# Side-chain choices in a nanobody against ribosomal protein uL18

Our target was large ribosomal subunit protein uL18: MITKTSKNAARLKRHARVRAKLSGTPERPRLNVFRSNKHIYAQVIDDVNGVTLVSASTLDKDFNAENGSDTAAAAKVGELVAKRASEKGITNVVFDRGGYLYHGRVKALADAAREAGLEF

Our starting binder was this nanobody: DVQLVESGGGLVQAGGSLRLSCAASGFTISDYNMYWGRQAPGKGREWVSGIYVSLGSIAYASSVKGRFTISRDNAKNTLYLQMNNLKPEDTALYYCARRYRSSGEPGTHYWGQGTQVTVSS

Predicted complex (target, then binder):
């Protein structure tokens, strides 16, 4: 009998491996990415205190897009999370690609966040 | 060559105003996210204000919101920071910046030399 592993379960296993080596602190919080079929999400997380410092997604009221699932939307989310982080004095982060490959929407988000002033 | 040259700093009394300029060359300023930062003596760099091209928006640090205004003149390829109601806490070296990304590698910041703003009480 052959059992297929879901794409999400495989992603979560990869993400668990990354998280063993990567943690956000108040001084350098973790920029985390999650995506669904229709939306992409970014969070800046202080793992020491267990709080999300800022977030952005294609579901935000400040986000005006027809399509929440393409690379242009991902770039806008990256820019928005960087803007919100900067407003709170956060510029240095560690990037956590959420167990996703570094291309497509994940890369577009990261590139836009860097261009908007996040350092990682 | 990418260059950023800040000007307009000086000594001003508390409550006063200054306008900083950042003349950019080697790239078109309207194509890039730009920001102002500052560094007070003995402190790390502080982000002050940014202009975000894809979002079409502007943001400010809470410490300057309502007092400072970022703008740009695309014809002059120049970024501005209008600073009103200045406080002694605003004393710092002010610099403009953008991040350069030519290949998706982590980018090099392009910074000017900065312009000193000193606010006396």
């Amino acid at each position: 009998m052959i059992t297929k592993t879901s794409k999400n379960a495989a992603r979560l296993k990869r993400h668990a491996r990354v998280r063993a080596k990567l943690s956000g602190t108040p001084e350098r919080p973790r920029l985390n990415v999650f995506r669904s079929n229709k939306h992409i999400y970014a969070q800046v997380i202080d793992d020491v205190n267990g709080v999300t410092l800022v977030s952005a997604s294609t579901l935000d009221k400040d986000f005006n897009a027809e399509n929440g699932s393409d690379t242009a939307a991902a770039a806008k989310v990256g820019e928005l999370v960087a803007k919100r982080a900067s407003e709170k004095g956060i510029t240095n982060v560690v990037f956590d690609r959420g167990g996703y490959l570094y291309h497509g929407r994940v890369k577009a988000l990261a590139d836009a966040a860097r261009e908007a002033g996040l350092e990682f | 060559d990418v260059q950023l040259v800040e000007s307009g700093g000086g000594l001003v009394q508390a409550g006063g105003s200054l306008r900083l300029s950042c003349a950019a060359s080697g790239f078109t300023i309207s194509d890039y996210n730009m920001y102002w930062g500052r560094q007070a003596p003995g402190k790390g760099r502080e982000w002050v204000s940014g202009i975000y091209v894809s979002l079409g928006s502007i943001a400010y640090a809470s410490s300057v919101k309502g007092r400072f205004t970022i703008s740009r003149d695309n014809a002059k390829n120049t970024l501005y920071l209008q600073m009103n109601n200045l406080k002694p806490e605003d004393t710092a070296l002010y610099y403009c910046a953008r991040r350069y990304r030519s290949s998706g590698e982590p980018g090099t910041h392009y910074w000017g030399q900065g312009t000193q703003v000193t606010v006396s009480s």

Let's get our bearings. The site spanned two target helices, one carrying E79, L80, K83, S86 and E87, the other D111, R114, E115 and A116, followed by a loop containing G117 to E119. The nanobody met the first helix mainly with CDR2, and the second helix and loop mainly with CDR3.

Numbering is sequential along each chain and follows no antibody scheme. Every structure and binding outcome here was computed, and none was measured.

## 1. R101S

We begin in CDR3 with R101S, which scored below the starting design. The arginine had rested against target D111 and E115, forming salt bridges with both. Serine is short and uncharged, so losing that pairing probably hurt, although the variant's placement was too uncertain to tell. The start remained our working design, the best so far.

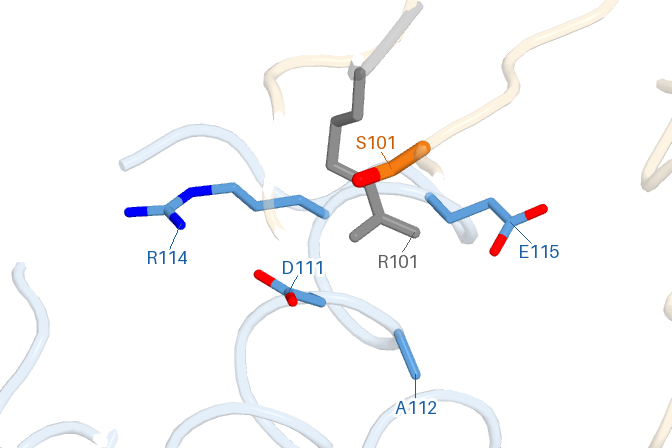
R101S is shown with the old side chain in gray, the new one in orange, and target D111, A112, R114 and E115 in blue. In every panel, a dashed line is a polar contact in that particular model; only those that persist from model to model count as bonds in the text.

## 2. N33D+I58L

With N33D+I58L, in CDR1 and CDR2, predicted affinity decreased sharply. Binder N33 had hydrogen-bonded to target E79, while binder I58 had only grazed target K83. No reliable binding arrangement emerged afterward. An aspartate facing a glutamate suggests repulsion, but we cannot separate the two substitutions, and neither was kept.

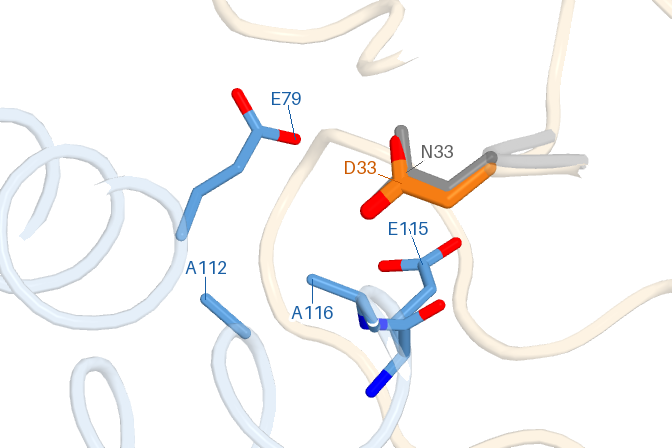
N33D is overlaid on the earlier pose, near target E79, A112, E115 and A116.

## 3. R99S

Back in CDR3, R99S was predicted to destabilize the complex greatly and was dropped. The arginine had lain against target R114, hydrogen-bonded to the backbone of target L118 and formed a salt bridge with target E119. The variant could not be placed reliably. Perhaps serine was too small to cover this patch.

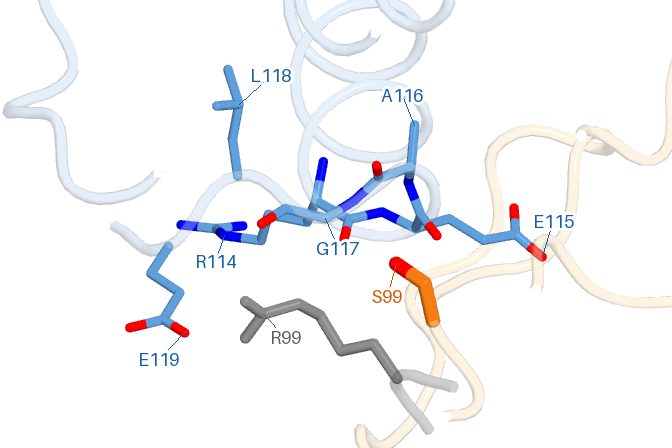
R99S is overlaid on the earlier pose, beside target R114 through E119.

## 4. N33I

N33I scored far below the working design. Isoleucine's side chain cannot donate the hydrogen bond that this CDR1 asparagine gave target E79, and the model settled on no clear complex. Like aspartate before it, isoleucine removed a donor, which suggests that this position needed one.

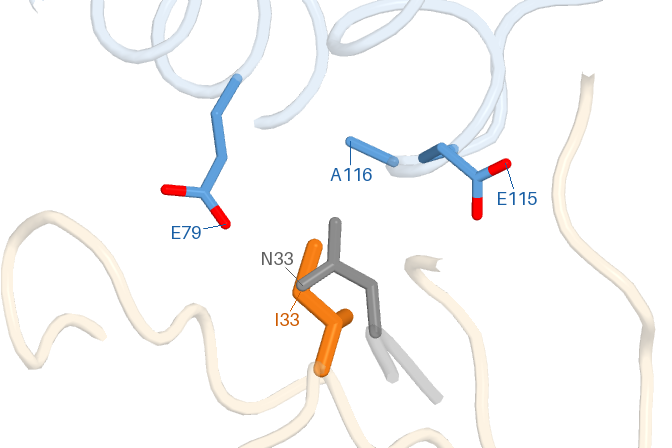
N33I is shown with target E79, E115 and A116.

## 5. L55K

In CDR2, L55K brought a large decrease in predicted affinity. The leucine had nestled against target E79, L80 and K83, with a backbone hydrogen bond to E79. Lysine's contacts were uncertain. Notice that even charged residues have hydrocarbon stems: together with target L80, these plausibly made a surface better suited to leucine, which stayed.

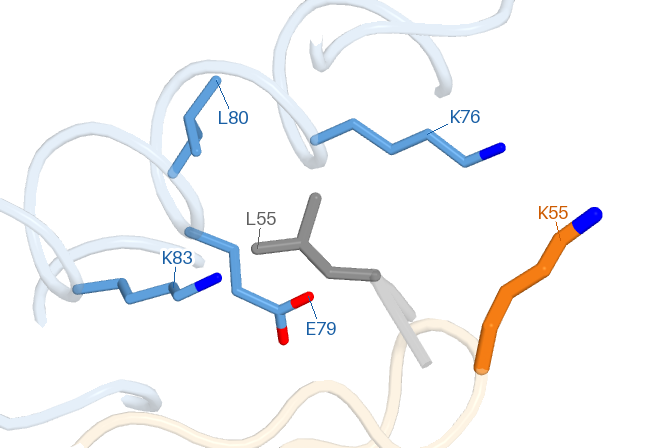
L55K is overlaid on the earlier pose, among target K76, E79, L80 and K83.

## 6. S54G+H109L

The pair S54G+H109L was predicted to destabilize the complex severely and was set aside. In CDR2, S54 had made a backbone hydrogen bond to target E79; in CDR3, H109 had leaned on target E119. Glycine may have loosened its loop, or leucine may have suited an acidic neighbor poorly. With two changes and no dependable structure, the cause stayed open.

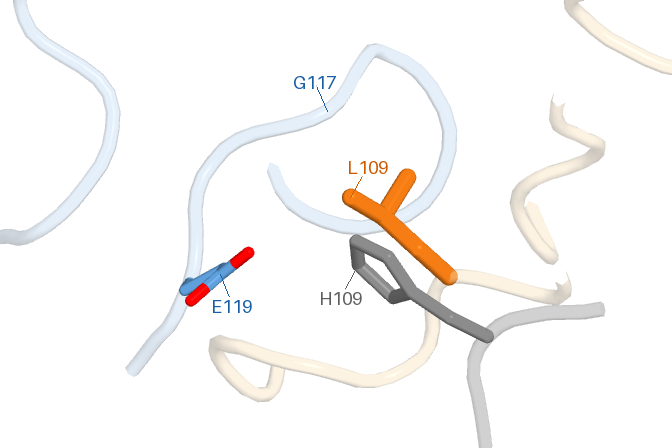
H109L is overlaid on the earlier pose, near target G117 and E119.

## 7. S54D

S54D also scored far below the working design, which was still the start. Serine's backbone hydrogen bond had put this position close to target E79. The variant's geometry was unresolved, but repulsion between two carboxylates is a reasonable inference.

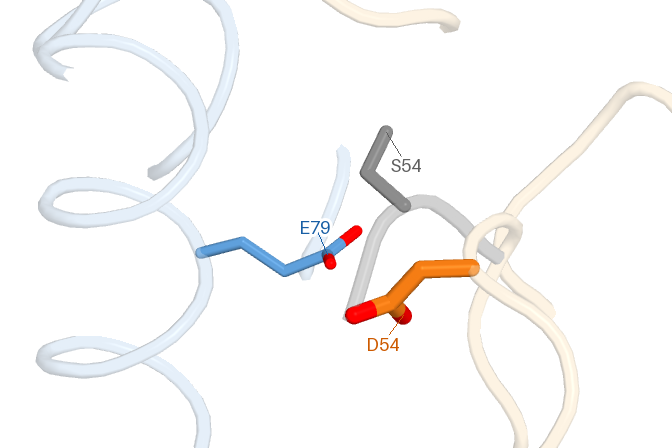
S54D is overlaid on the earlier pose, beside target E79.

## 8. R99H

With R99H, predicted affinity increased greatly, and this became the working design. Where arginine had reached target R114, L118 and E119, histidine lay against target E115, A116 and G117. Elsewhere, binder N33 gained a hydrogen bond to the backbone of target E115. Framework R45 lost its salt bridge with target E119, and binder R101 lost both its packing against target D111 and its salt bridge with target E115.

So the design advanced while giving up salt bridges. One reading is that a compact ring fitted over the target's small alanine and glycine better than arginine did, while supplying surface that serine lacked.

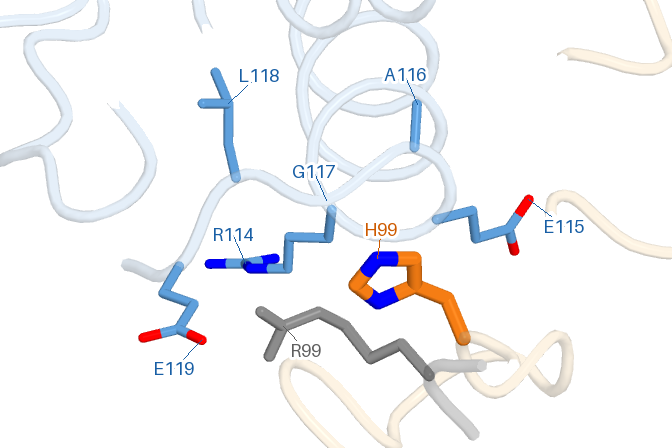
R99H is shown with target R114 through E119.

## 9. L55T

On that new background, L55T was predicted to destabilize the complex markedly and was not retained. Leucine had contacted target E79 and L80 and kept its backbone hydrogen bond to E79. Threonine yielded no trustworthy placement. Being shorter and more polar, it probably covered the hydrophobic surface less well.

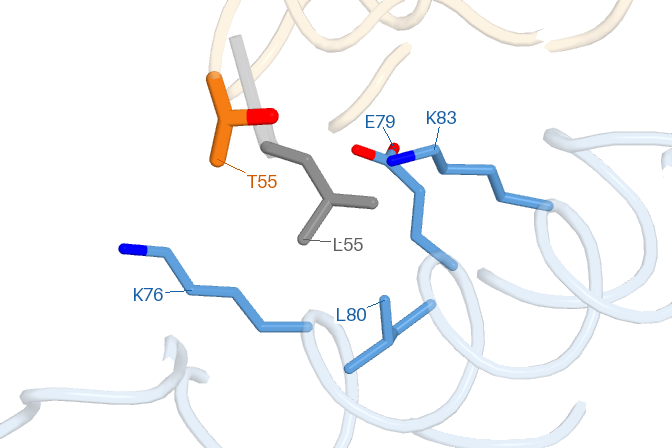
L55T is overlaid on the earlier pose, among target K76, E79, L80 and K83.

## 10. I58T

I58T scored above the working design and was carried forward with R99H. Both isoleucine and threonine at this CDR2 position merely brushed target K83, so the contacts did not explain the gain.

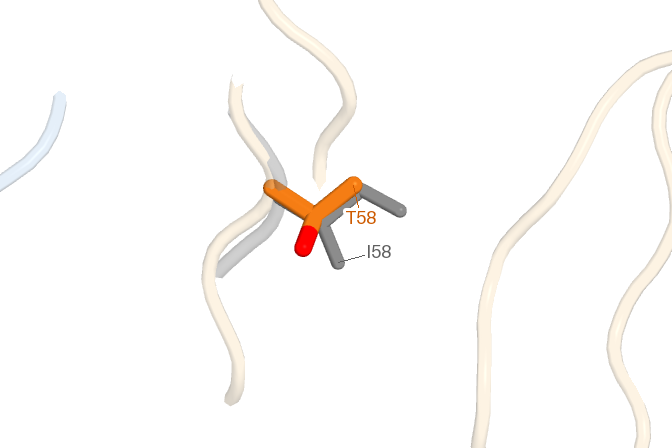
I58T is shown with no target residue close enough to be drawn.

## 11. Y100D+S103A

Predicted affinity decreased steeply with Y100D+S103A in CDR3, and neither was kept. Tyrosine had packed against target R114, whereas aspartate hardly reached target E115. Binder position 103 stayed peripheral, skimming target E115 before and D111 and R114 afterward. Binder N33 also lost its hydrogen bond to target E79. Trading an aromatic ring for a negative charge near an acidic patch may have been costly, though no design isolated that change.

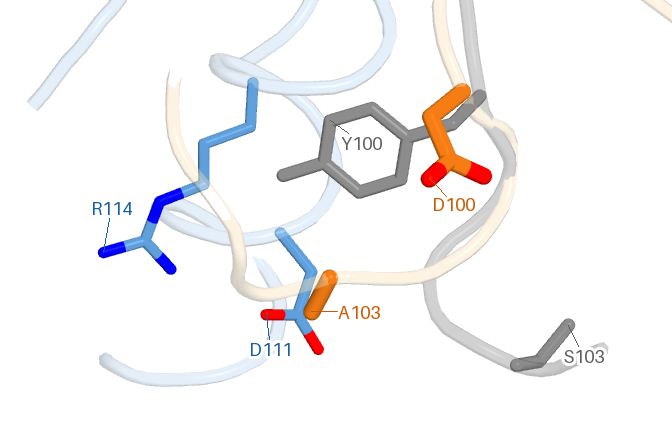
Y100D+S103A is shown near target D111 and R114, with the old binder laid onto the new pose.

## 12. Y52E+L55H

Y52E+L55H scored far below the working design. In CDR2, Y52 had covered target E79, K83 and A116, bridging the helices, while L55 had sat against target E79, L80 and K83. The variant found no convincing fit. Either substitution could have disrupted this shared packing, and the glutamate may also have repelled target E79.

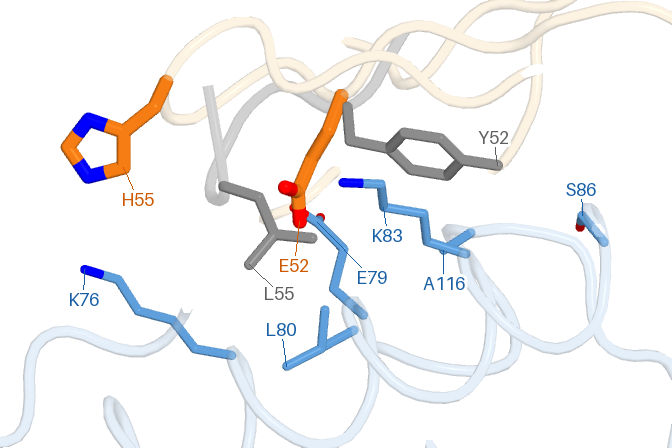
Y52E+L55H is overlaid on the earlier pose, with target K76, E79, L80, K83, S86 and A116.

## 13. S57Q

Nearby in CDR2, S57Q was predicted to destabilize the complex strongly, so serine stayed. It had hydrogen-bonded to target K83, while glutamine's partners could not be established. Glutamine can form hydrogen bonds too, so the difficulty may have been its extra length.

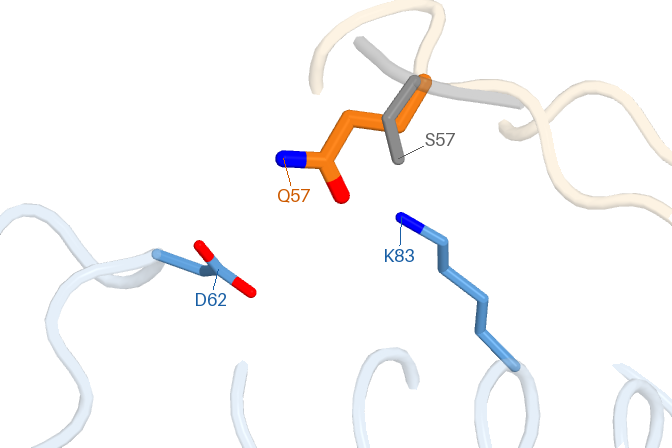
S57Q is overlaid on the earlier pose, near target D62 and K83.

## 14. S54L+S102G

S54L+S102G was predicted to stabilize the complex, and both joined the working design. In CDR2, leucine kept the backbone hydrogen bond to target E79 and added packing against target A75 and E79. In CDR3, glycine gave up serine's side-chain hydrogen bond to target E115 but preserved the backbone one. Binder Y100 also gained contact with target E115. The added packing may have outweighed the lost bond, but we cannot credit either substitution alone.

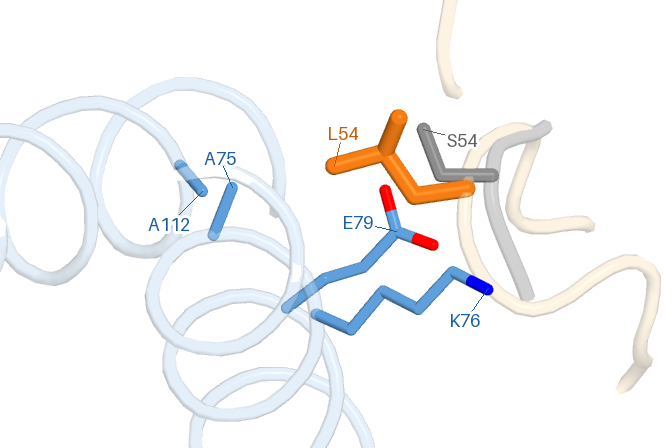
S54L is shown with target A75, K76, E79 and A112.

## 15. Y52H

For Y52H, predicted affinity decreased greatly, and tyrosine was retained. It had spanned target E79, K83 and A116; with histidine, the binding mode was uncertain. The smaller, more polar ring perhaps failed to bridge the helices, a limitation that glutamate may have shared.

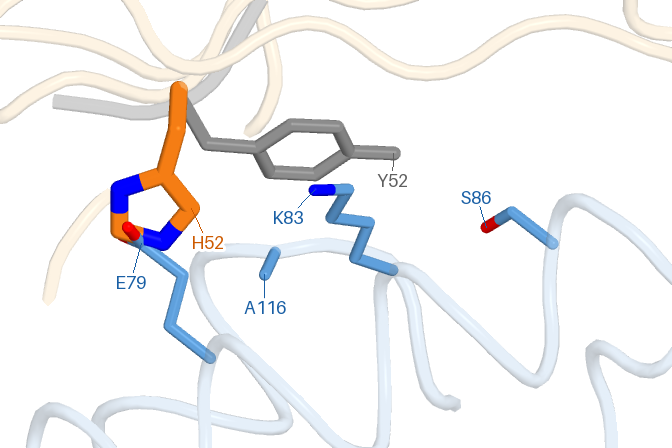
Y52H is overlaid on the earlier pose, with target E79, K83, S86 and A116.

## 16. L55Y+G102E

L55Y+G102E scored far below the working design. Binder L55 had fitted against target E79, L80 and K83, and binder G102 had made a backbone hydrogen bond to target E115. No well-defined complex resulted. Tyrosine might have been too bulky, or glutamate repelled by target E115, and this pair could not distinguish those possibilities.

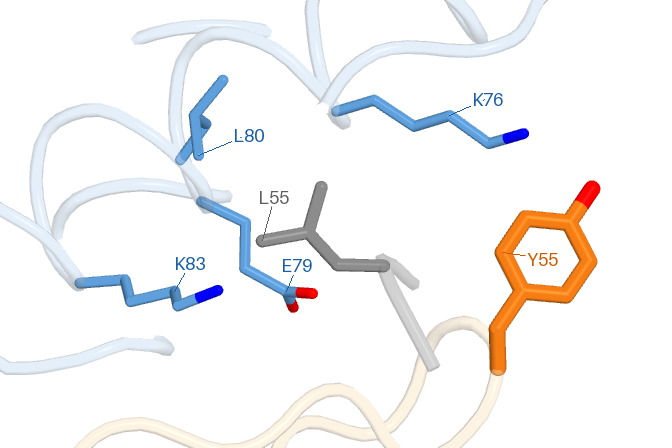
L55Y is overlaid on the earlier pose, among target K76, E79, L80 and K83.

## What the predictions favored

The best design carried S54L+I58T+R99H+S102G and scored far above the start, with a confidently predicted interface: DVQLVESGGGLVQAGGSLRLSCAASGFTISDYNMYWGRQAPGKGREWVSGIYVLLGSTAYASSVKGRFTISRDNAKNTLYLQMNNLKPEDTALYYCARHYRGSGEPGTHYWGQGTQVTVSS

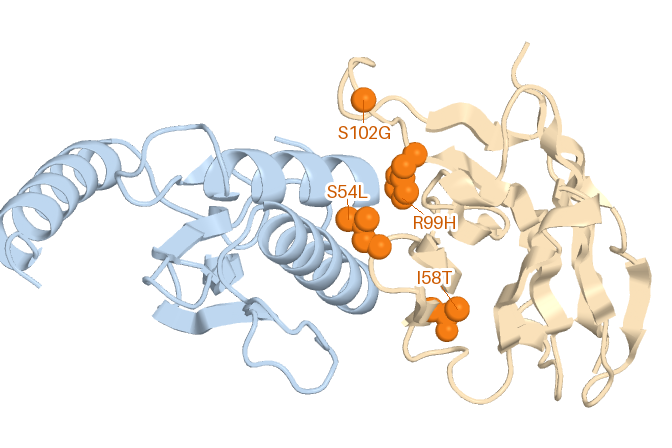
The final complex shows the target in pale blue and the binder in pale orange, with side chains that differ from the start as orange spheres.

So what did this target want from a binder? Around target E79, L80 and K83, the predictions favored a large aromatic ring at binder Y52 and a hydrophobic side chain of leucine's shape at L55. Beside that packing, they favored a neutral hydrogen-bond donor at binder N33 and a small hydroxyl side chain at S57. Binder W47 and A59 extended the contact toward target E87 but were never varied, and the preference for binder T58 went unexplained.

Around target R114 to G117, the favored binder offered a compact ring at H99, with Y100 and R101 packing alongside and arginine preferred to serine at 101. Binder L54 and G102 were favored as a pair, each keeping a backbone hydrogen bond to a target glutamate.

The predictions argued against charged or polar replacements for binder L55, a smaller ring at 52, a longer side chain at 57 and a very small one at 99. They also suggested keeping new negative charges away from target E79 and E115: every design that added an acidic residue scored far lower, although only S54D tested one alone.